The target is a leucine-rich repeat-containing N-terminal plant-type domain-containing protein from Actinidia.

Target sequence: MKSLVLKTLPKQKDVGEEGPESVALLKWKASLDNQSQSLLSSWVAGSNHCKWIGIGCNKASRVTHIDLESYSLRGMLSDLNFSSFPHLLSLQLFNNSLYGSIPSNIGSLRRLTCLSVPANHLSGTIPSEIGQFV

Starting minibinder sequence: SEMKLQFALIAVLFLLAEAIGEPVTIELPQGNDEARNEIVIKLLKSKGMDKMAELFKKFVKIMKENGGISDEELAKIMKEFEEIAKKRKEERLQ

The two are predicted to dock like this:
């Protein structure tokens, strides 16, 4: 740890303290359109990701729920790195304007028990990188 | 392997929702591939997607018999799923 003078900032505001789940969510937010980013205004680097709108966690602060039903989000689902969420139990994407291919890393969601998928804009397009399954 | 089965299962649900124009919600038991596959097959049939259900059955059989599937074979089967869903969507929108 640095000297006492350097310890005035709260830990949760230190960008270097972002875990892989927070990084993946912030990267995805940045890929959405401007209106969608405004709807996700609670998703801020340095804040507690378990308090972000639509995000639920277990007692160890690992993401278990991505519940974004009816947020009118607009962008590509393929920009969300599902490999970052090994503890995900619930993915709810109703009533959003997500489009593009279904990302191949969605297969890494081995613990998924609740899935709710939108009726619109996600084409049946197979990812060009399907051969990247391990 | 498990990742390819999981990807195909989830992808088929996205294709179903697109084809029928309705959101799809499903609960999947953990640790029981046979039960998960049967739930998906029954859902597909209940939504009038019998061809897609039969293709999913063939996919599951291939996975069991071969202990997996090559990337090339998976891509081919997923294209077949896409074509079935696209045809149903076109019929719905006419």
């Amino acid at each position: 740890m640095k000297s006492l003078v350097l310890k005035t900032l709260p830990k949760q505001k230190d960008v270097g303290e972002e875990g892989p789940e927070s990084v993946a969510l912030l990267k995805w937010k940045a890929s959405l359109d401007n209106q969608s980013q405004s709807l996700l205004s609670s998703w801020v680097a340095g804040s507690n990701h378990c308090k972000w709108i639509g995000i639920g966690c277990n007692k160890a602060s690992r993401v278990t729920h991505i519940d974004l039903e009816s947020y009118s989000l607009r962008g590509m689902l393929s920009d969300l790195n599902f490999s970052s969420f090994p503890h995900l139990l619930s993915l709810q994407l109703f009533n959003n304007s997500l489009y593009g291919s279904i990302p191949s890393n969605i297969g890494s969601l081995r613990r998924l028990t609740c899935l709710s998928v939108p009726a619109n804009h996600l084409s049946g397009t197979i990812p060009s990188e399907i051969g990247q399954f391990v | 392997s498990e990742m390819k089965l999981q990807f195909a299962l989830i992808a088929v649900l996205f294709l179903l929702a697109e084809a029928i124009g309705e959101p799809v919600t499903i609960e999947l038991p953990q640790g029981n591939d046979e039960a998960r596959n049967e739930i998906v097959i029954k859902l597909l049939k209940s939504k009038g997607m019998d061809k897609m259900a039969e293709l999913f059955k063939k996919f599951v059989k291939i996975m069991k018999e071969n202990g997996g599937i090559s990337d090339e074979e998976l891509a081919k089967i997923m294209k077949e799923f896409e074509e079935i869903a696209k045809k149903r969507k076109e019929e719905r929108l006419q």

Binding was never measured, and every structure and outcome described here came from computational prediction.

The first step was E2Y+F7K+I26V, and with it the predicted association with the target deteriorated sharply. In the starting binder, E2 formed a salt bridge with target R110, F7 on helix 1 packed against target S104, I106, P127, I130 and F133, and I26 paired its backbone with target L115. The variant could not be placed reliably. Putting a charged lysine in a largely hydrophobic pocket may have been costly, but the edits could not be separated. The starting design remained the running best.

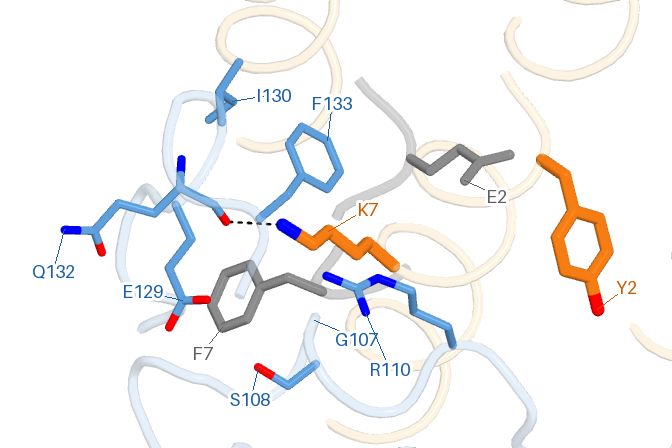
F7K and E2Y near target R110, I130 and F133, with old side chains in gray, new ones in orange and target residues in blue. Dashes in these pictures mark polar contacts in a single prediction; the discussion ignores those that don't recur across predictions.

The second step, G21S, did essentially nothing to predicted binding. Glycine and serine alike only grazed target A119, suggesting that this binder loop position contributed little. The edit was not kept.

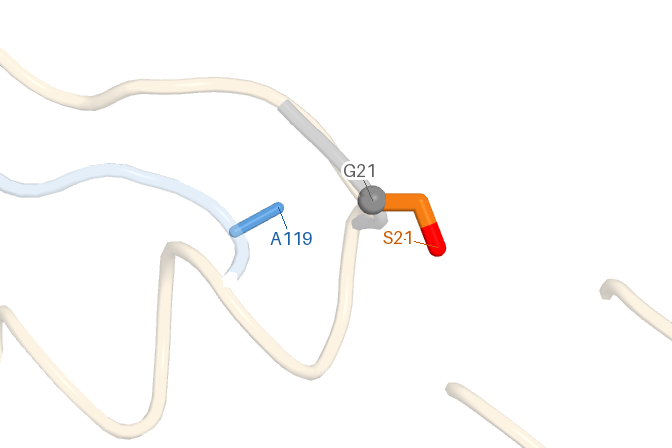
G21S beside target A119.

Had F7A, the third step, been made, binding would probably have been compromised. Alanine reached only target I130 in the pocket the ring had filled. The binder also lost its E2 salt bridge and the packing of K4 and L74 on target F133, which new contacts from M3 and D71 apparently did not offset. This lone edit implied that position 7 needed bulk, and it was dropped.

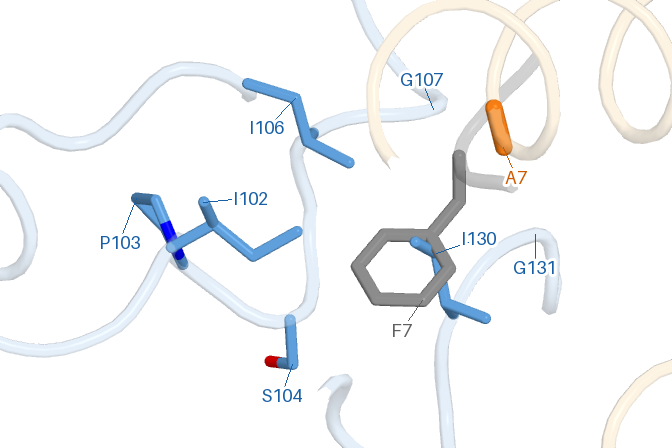
F7A among target S104, I106 and I130.

For A11L, the fourth step, predicted binding was steady. On helix 1, leucine packed against target I102, which alanine had hardly reached. There was evidently room for it, but the added contact brought no clear benefit, and A11 stayed.

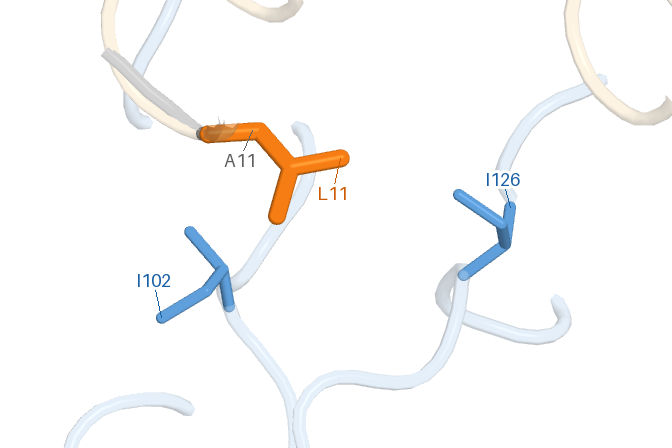
A11L near target I102 and I126.

With K4E+E18I+E82K, the fifth step, the modelled association fell steeply. Binder position 4 lost its packing on target F133, and position 18 lost its faint contact with the target's A119 to H121 loop. On helix 4, E82 had packed on target G124 and I126 and hydrogen-bonded to the I126 backbone, whereas lysine lay against target Q132. Either charge reversal could have contributed, and no edit was retained.

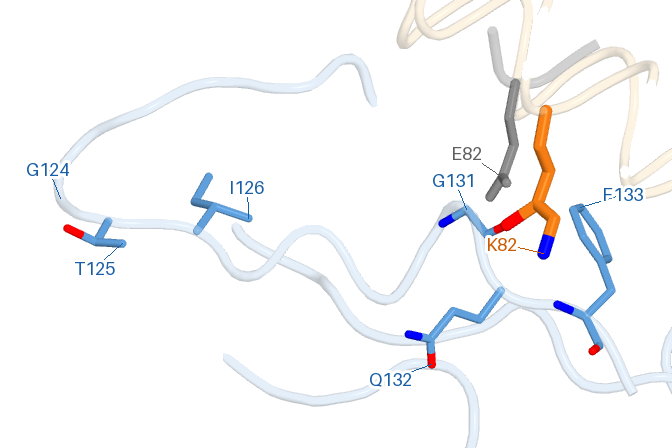
E82K with target G124, I126 and Q132.

The sixth step, F7M+E22V+K79F, reduced predicted binding. Methionine kept target S104, I130 and F133 but lost I106 and P127, perhaps because a flexible chain filled the pocket less well than a ring. Binder position 22 still only brushed target A119, and position 79 had no lasting contact before or after. The set was discarded.

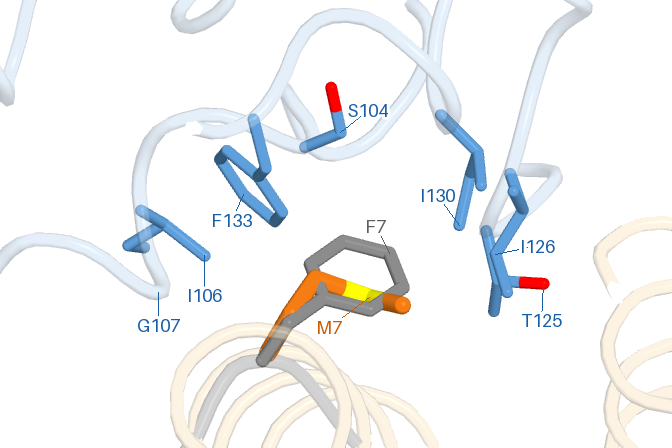
F7M among target S104, I106, I130 and F133.

Had F7M+T25S+E91K been made, as in the seventh step, binding would probably have been badly compromised. Methionine now packed only on target I130 and F133. On the binder's strand, T25 had packed against and hydrogen-bonded to target S116, but serine, a methyl group smaller, kept only a glancing contact. Position 91 stayed clear of the target. Weakening pocket and strand together may explain the size of the drop, and the running best stood.

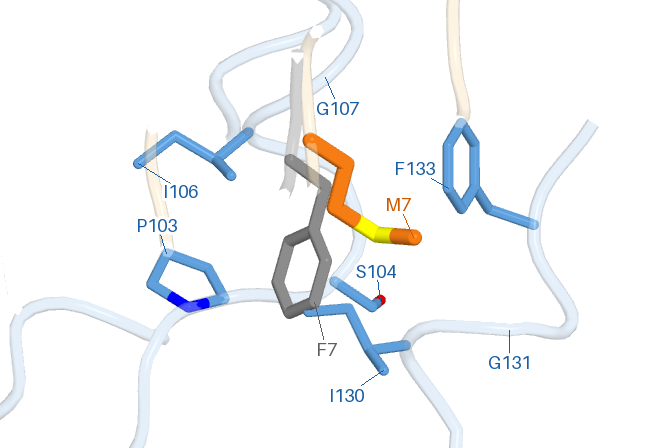
F7M near target I130 and F133.

For F7Y+L13F+P23S, the eighth step, predicted binding was lower. Tyrosine stayed in the pocket, gaining target P103 and losing I130. Binder F13 packed on target L115, which leucine had only skimmed, while serine in the binder's loop gave up proline's packing on target F94. No single edit could be blamed, and none was kept.

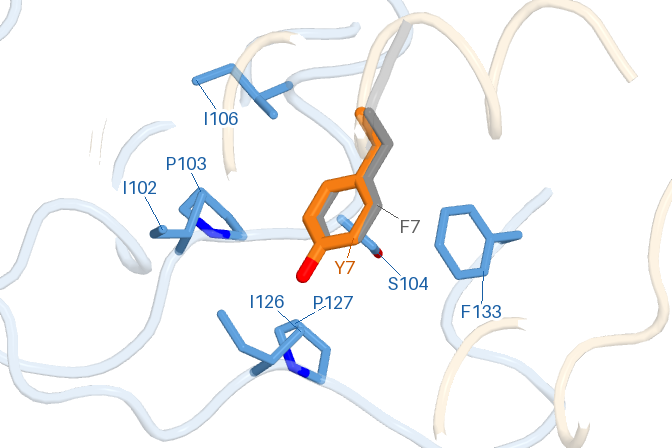
F7Y among target P103, S104, I106, P127 and F133.

With A17N, the ninth step, the computed association deteriorated. Alanine on helix 1 had lightly touched target V117 to A119, while asparagine hydrogen-bonded to the backbone of target L115 and V117. The binder shifted, and although F7 and F14 found new contacts, M3, I10 and P23 came off target G107, L115 and F94, respectively. The larger polar side chain seemed to win its bonds at the expense of the wider fit, so A17 stayed.

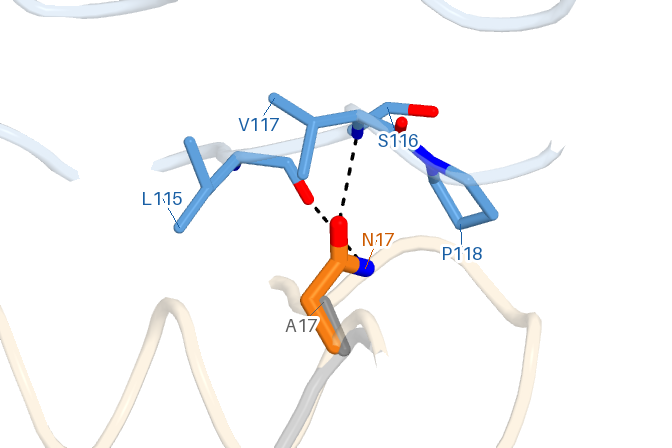
A17N beside target L115, V117 and P118, with the old binder laid onto the new pose.

The tenth step, L13V, improved predicted binding. Valine packed on target L115, where leucine had made only marginal contact. Binder I10 also gained target L112, and I26 added packing on L115. The shorter hydrophobic side chain may have let helix 1 and the binder's strand settle more closely around the target's strand. This variant became the running best.

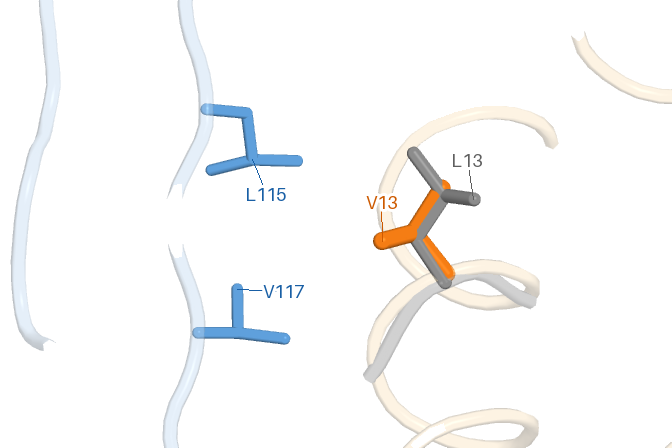
L13V beside target L115 and V117.

Had F7V+L74F+E82F, the eleventh step, been added, binding would probably have suffered severely. Valine largely vacated the position 7 pocket, and binder position 74 on helix 4 lost target I130 and F133. F82 packed along target G124 to I126 but lacked glutamate's hydrogen bond. The loss was consistent with F7A, though valine was not tested alone. All of these edits were dropped.

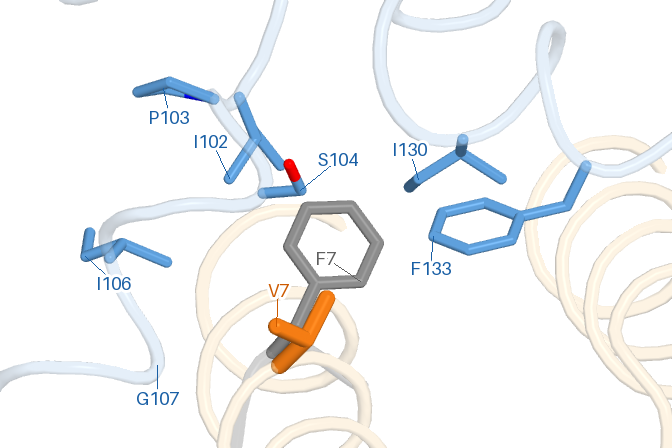
F7V near target S104 and G107.

For L74F alone, the twelfth step, predicted binding held level. Phenylalanine packed on target I130 and F133 just as leucine had, and binder F14 and L15 picked up contacts to no clear effect. Its disengagement in the previous step therefore probably reflected the accompanying edits. The running best kept L74.

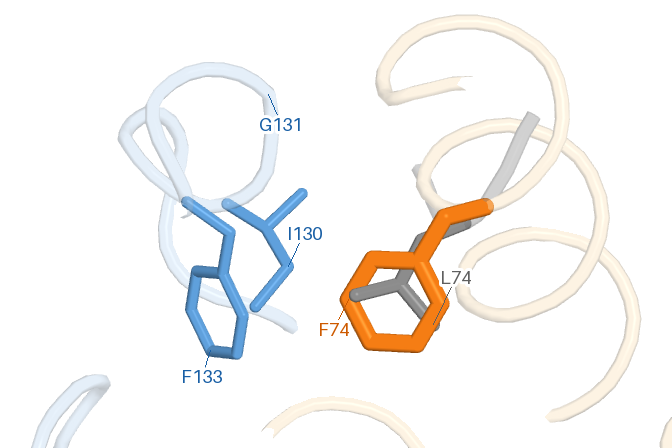
L74F against target I130 and F133.

With Q6F+F7Y+P23D, the thirteenth step, the modelled association deteriorated greatly. F6 added packing on target L112 but could not make glutamine's hydrogen bond to the L109 backbone, and binder I10 and R36 both lost L112. Y7 hydrogen-bonded to the backbone of target T125 while losing I106, I126 and I130. D23 kept target F94 and bonded to the A119 backbone. The new bonds apparently did not make up for the losses, and the set was rejected.

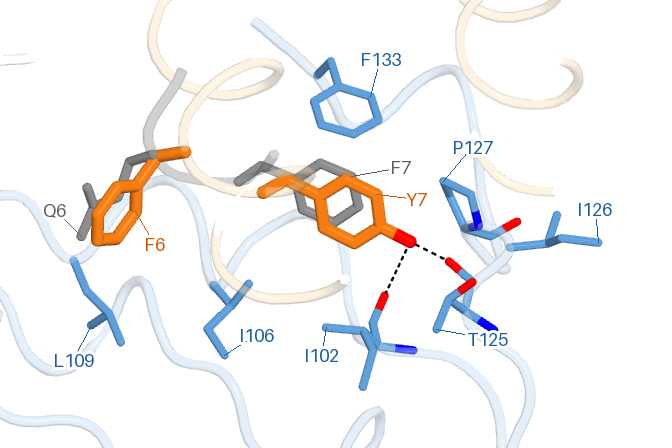
F7Y and Q6F with target I106, L109, T125 and F133.

The fourteenth step, F7Y+E27K+L74F, raised predicted binding. This time tyrosine kept target I106, I130 and F133, added I102 and P103, and hydrogen-bonded to the I102 backbone. On the binder's strand, K27 packed on target C114, whereas glutamate had only skirted T113. F74 retained leucine's contacts. Since L74F had been neutral alone, Y7 and K27 were the likelier contributors, but neither was isolated. All three edits entered the running best.

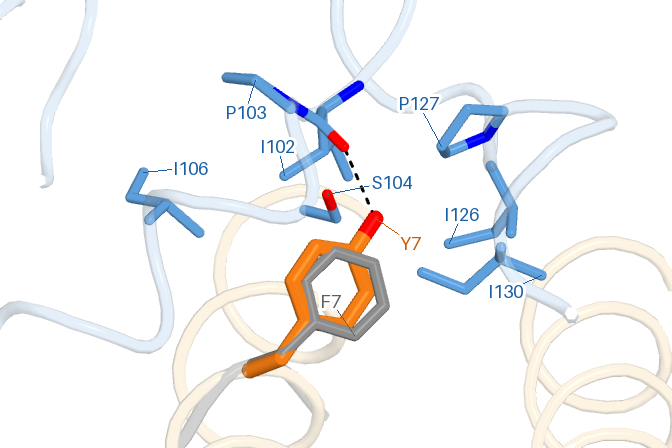
F7Y among target I102, P103, I106 and I130.

Had M3L+K27E+E82M, the fifteenth step, been made, binding would probably have been much weaker. Leucine on helix 1 loosened methionine's packing on target G107 and F133, and restoring binder E27 removed the contact with target C114. M82 packed on target T125 and I126 as glutamate had. The result fitted a role for M3 or K27 without distinguishing them, and nothing was carried forward.

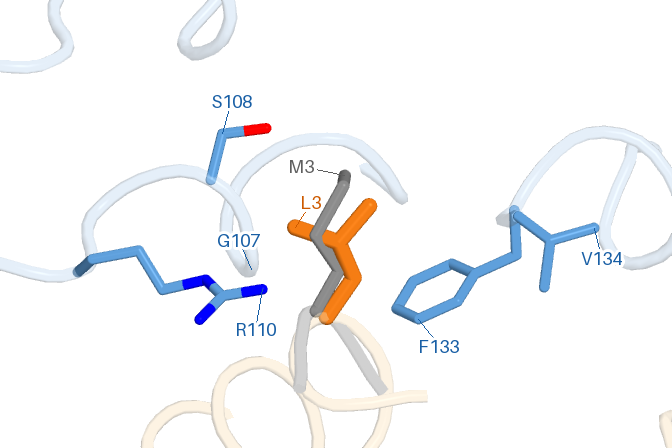
M3L near target G107, R110 and F133.

For K4S+F14M+G21Q, the sixteenth step, predicted binding was far lower. Serine was left with little of lysine's contact with target F133. Binder M14 kept target L77, I102 and V117 but traded I106 for L122, and Q21 reached target N120. Losing the ring or the lysine's long chain could have mattered, although these modest changes did not clearly explain so large a fall. The edits were not adopted.

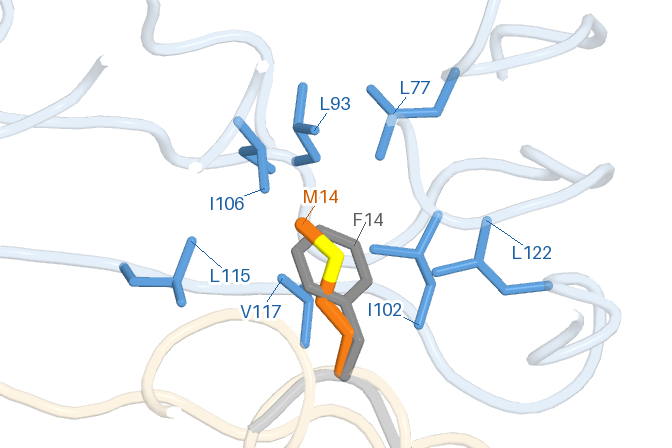
F14M among target L77, I102, I106, V117 and L122.

The best design overall carried F7Y+L13V+E27K+L74F. It had a confidently modelled interface and was predicted to bind far better than the start.

Final sequence: SEMKLQYALIAVVFLLAEAIGEPVTIKLPQGNDEARNEIVIKLLKSKGMDKMAELFKKFVKIMKENGGISDEEFAKIMKEFEEIAKKRKEERLQ

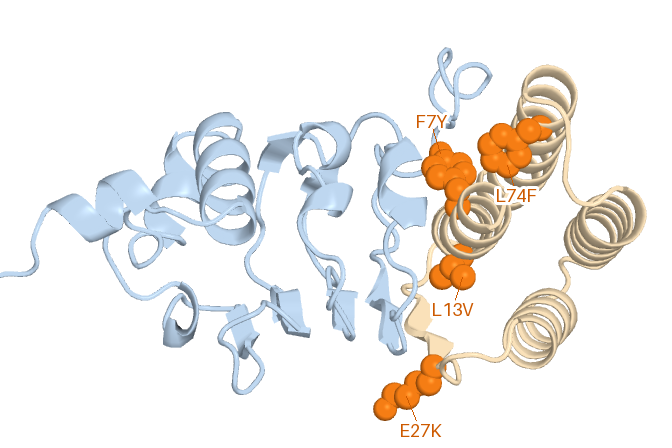
The whole final complex, with the target in pale blue, the binder in pale orange and the side chains that differ from the start as orange spheres.

The predictions favored a binder that covered the target's hydrophobic face with helix 1, supported by helix 4, and paired its residues 24 to 28 with the backbone of target T113 to V117. They favored an aromatic ring at binder position 7 against target I106, I130 and F133, with tyrosine faring best when it also bonded to I102. Valine at 13 against target L115 was the only edit that helped alone, and position 74 accepted leucine or phenylalanine.

Evidence from combined edits more tentatively favored keeping the binder's long M3 and K4 side chains on target F133, the F14 ring on L77 and V117, P23 on F94, K27 on C114, and the hydrogen bonds from Q6 and T25. The predictions argued against alanine at binder position 7, probably also valine, methionine or lysine there, and against asparagine at 17, where extra hydrogen bonds came with a shifted pose.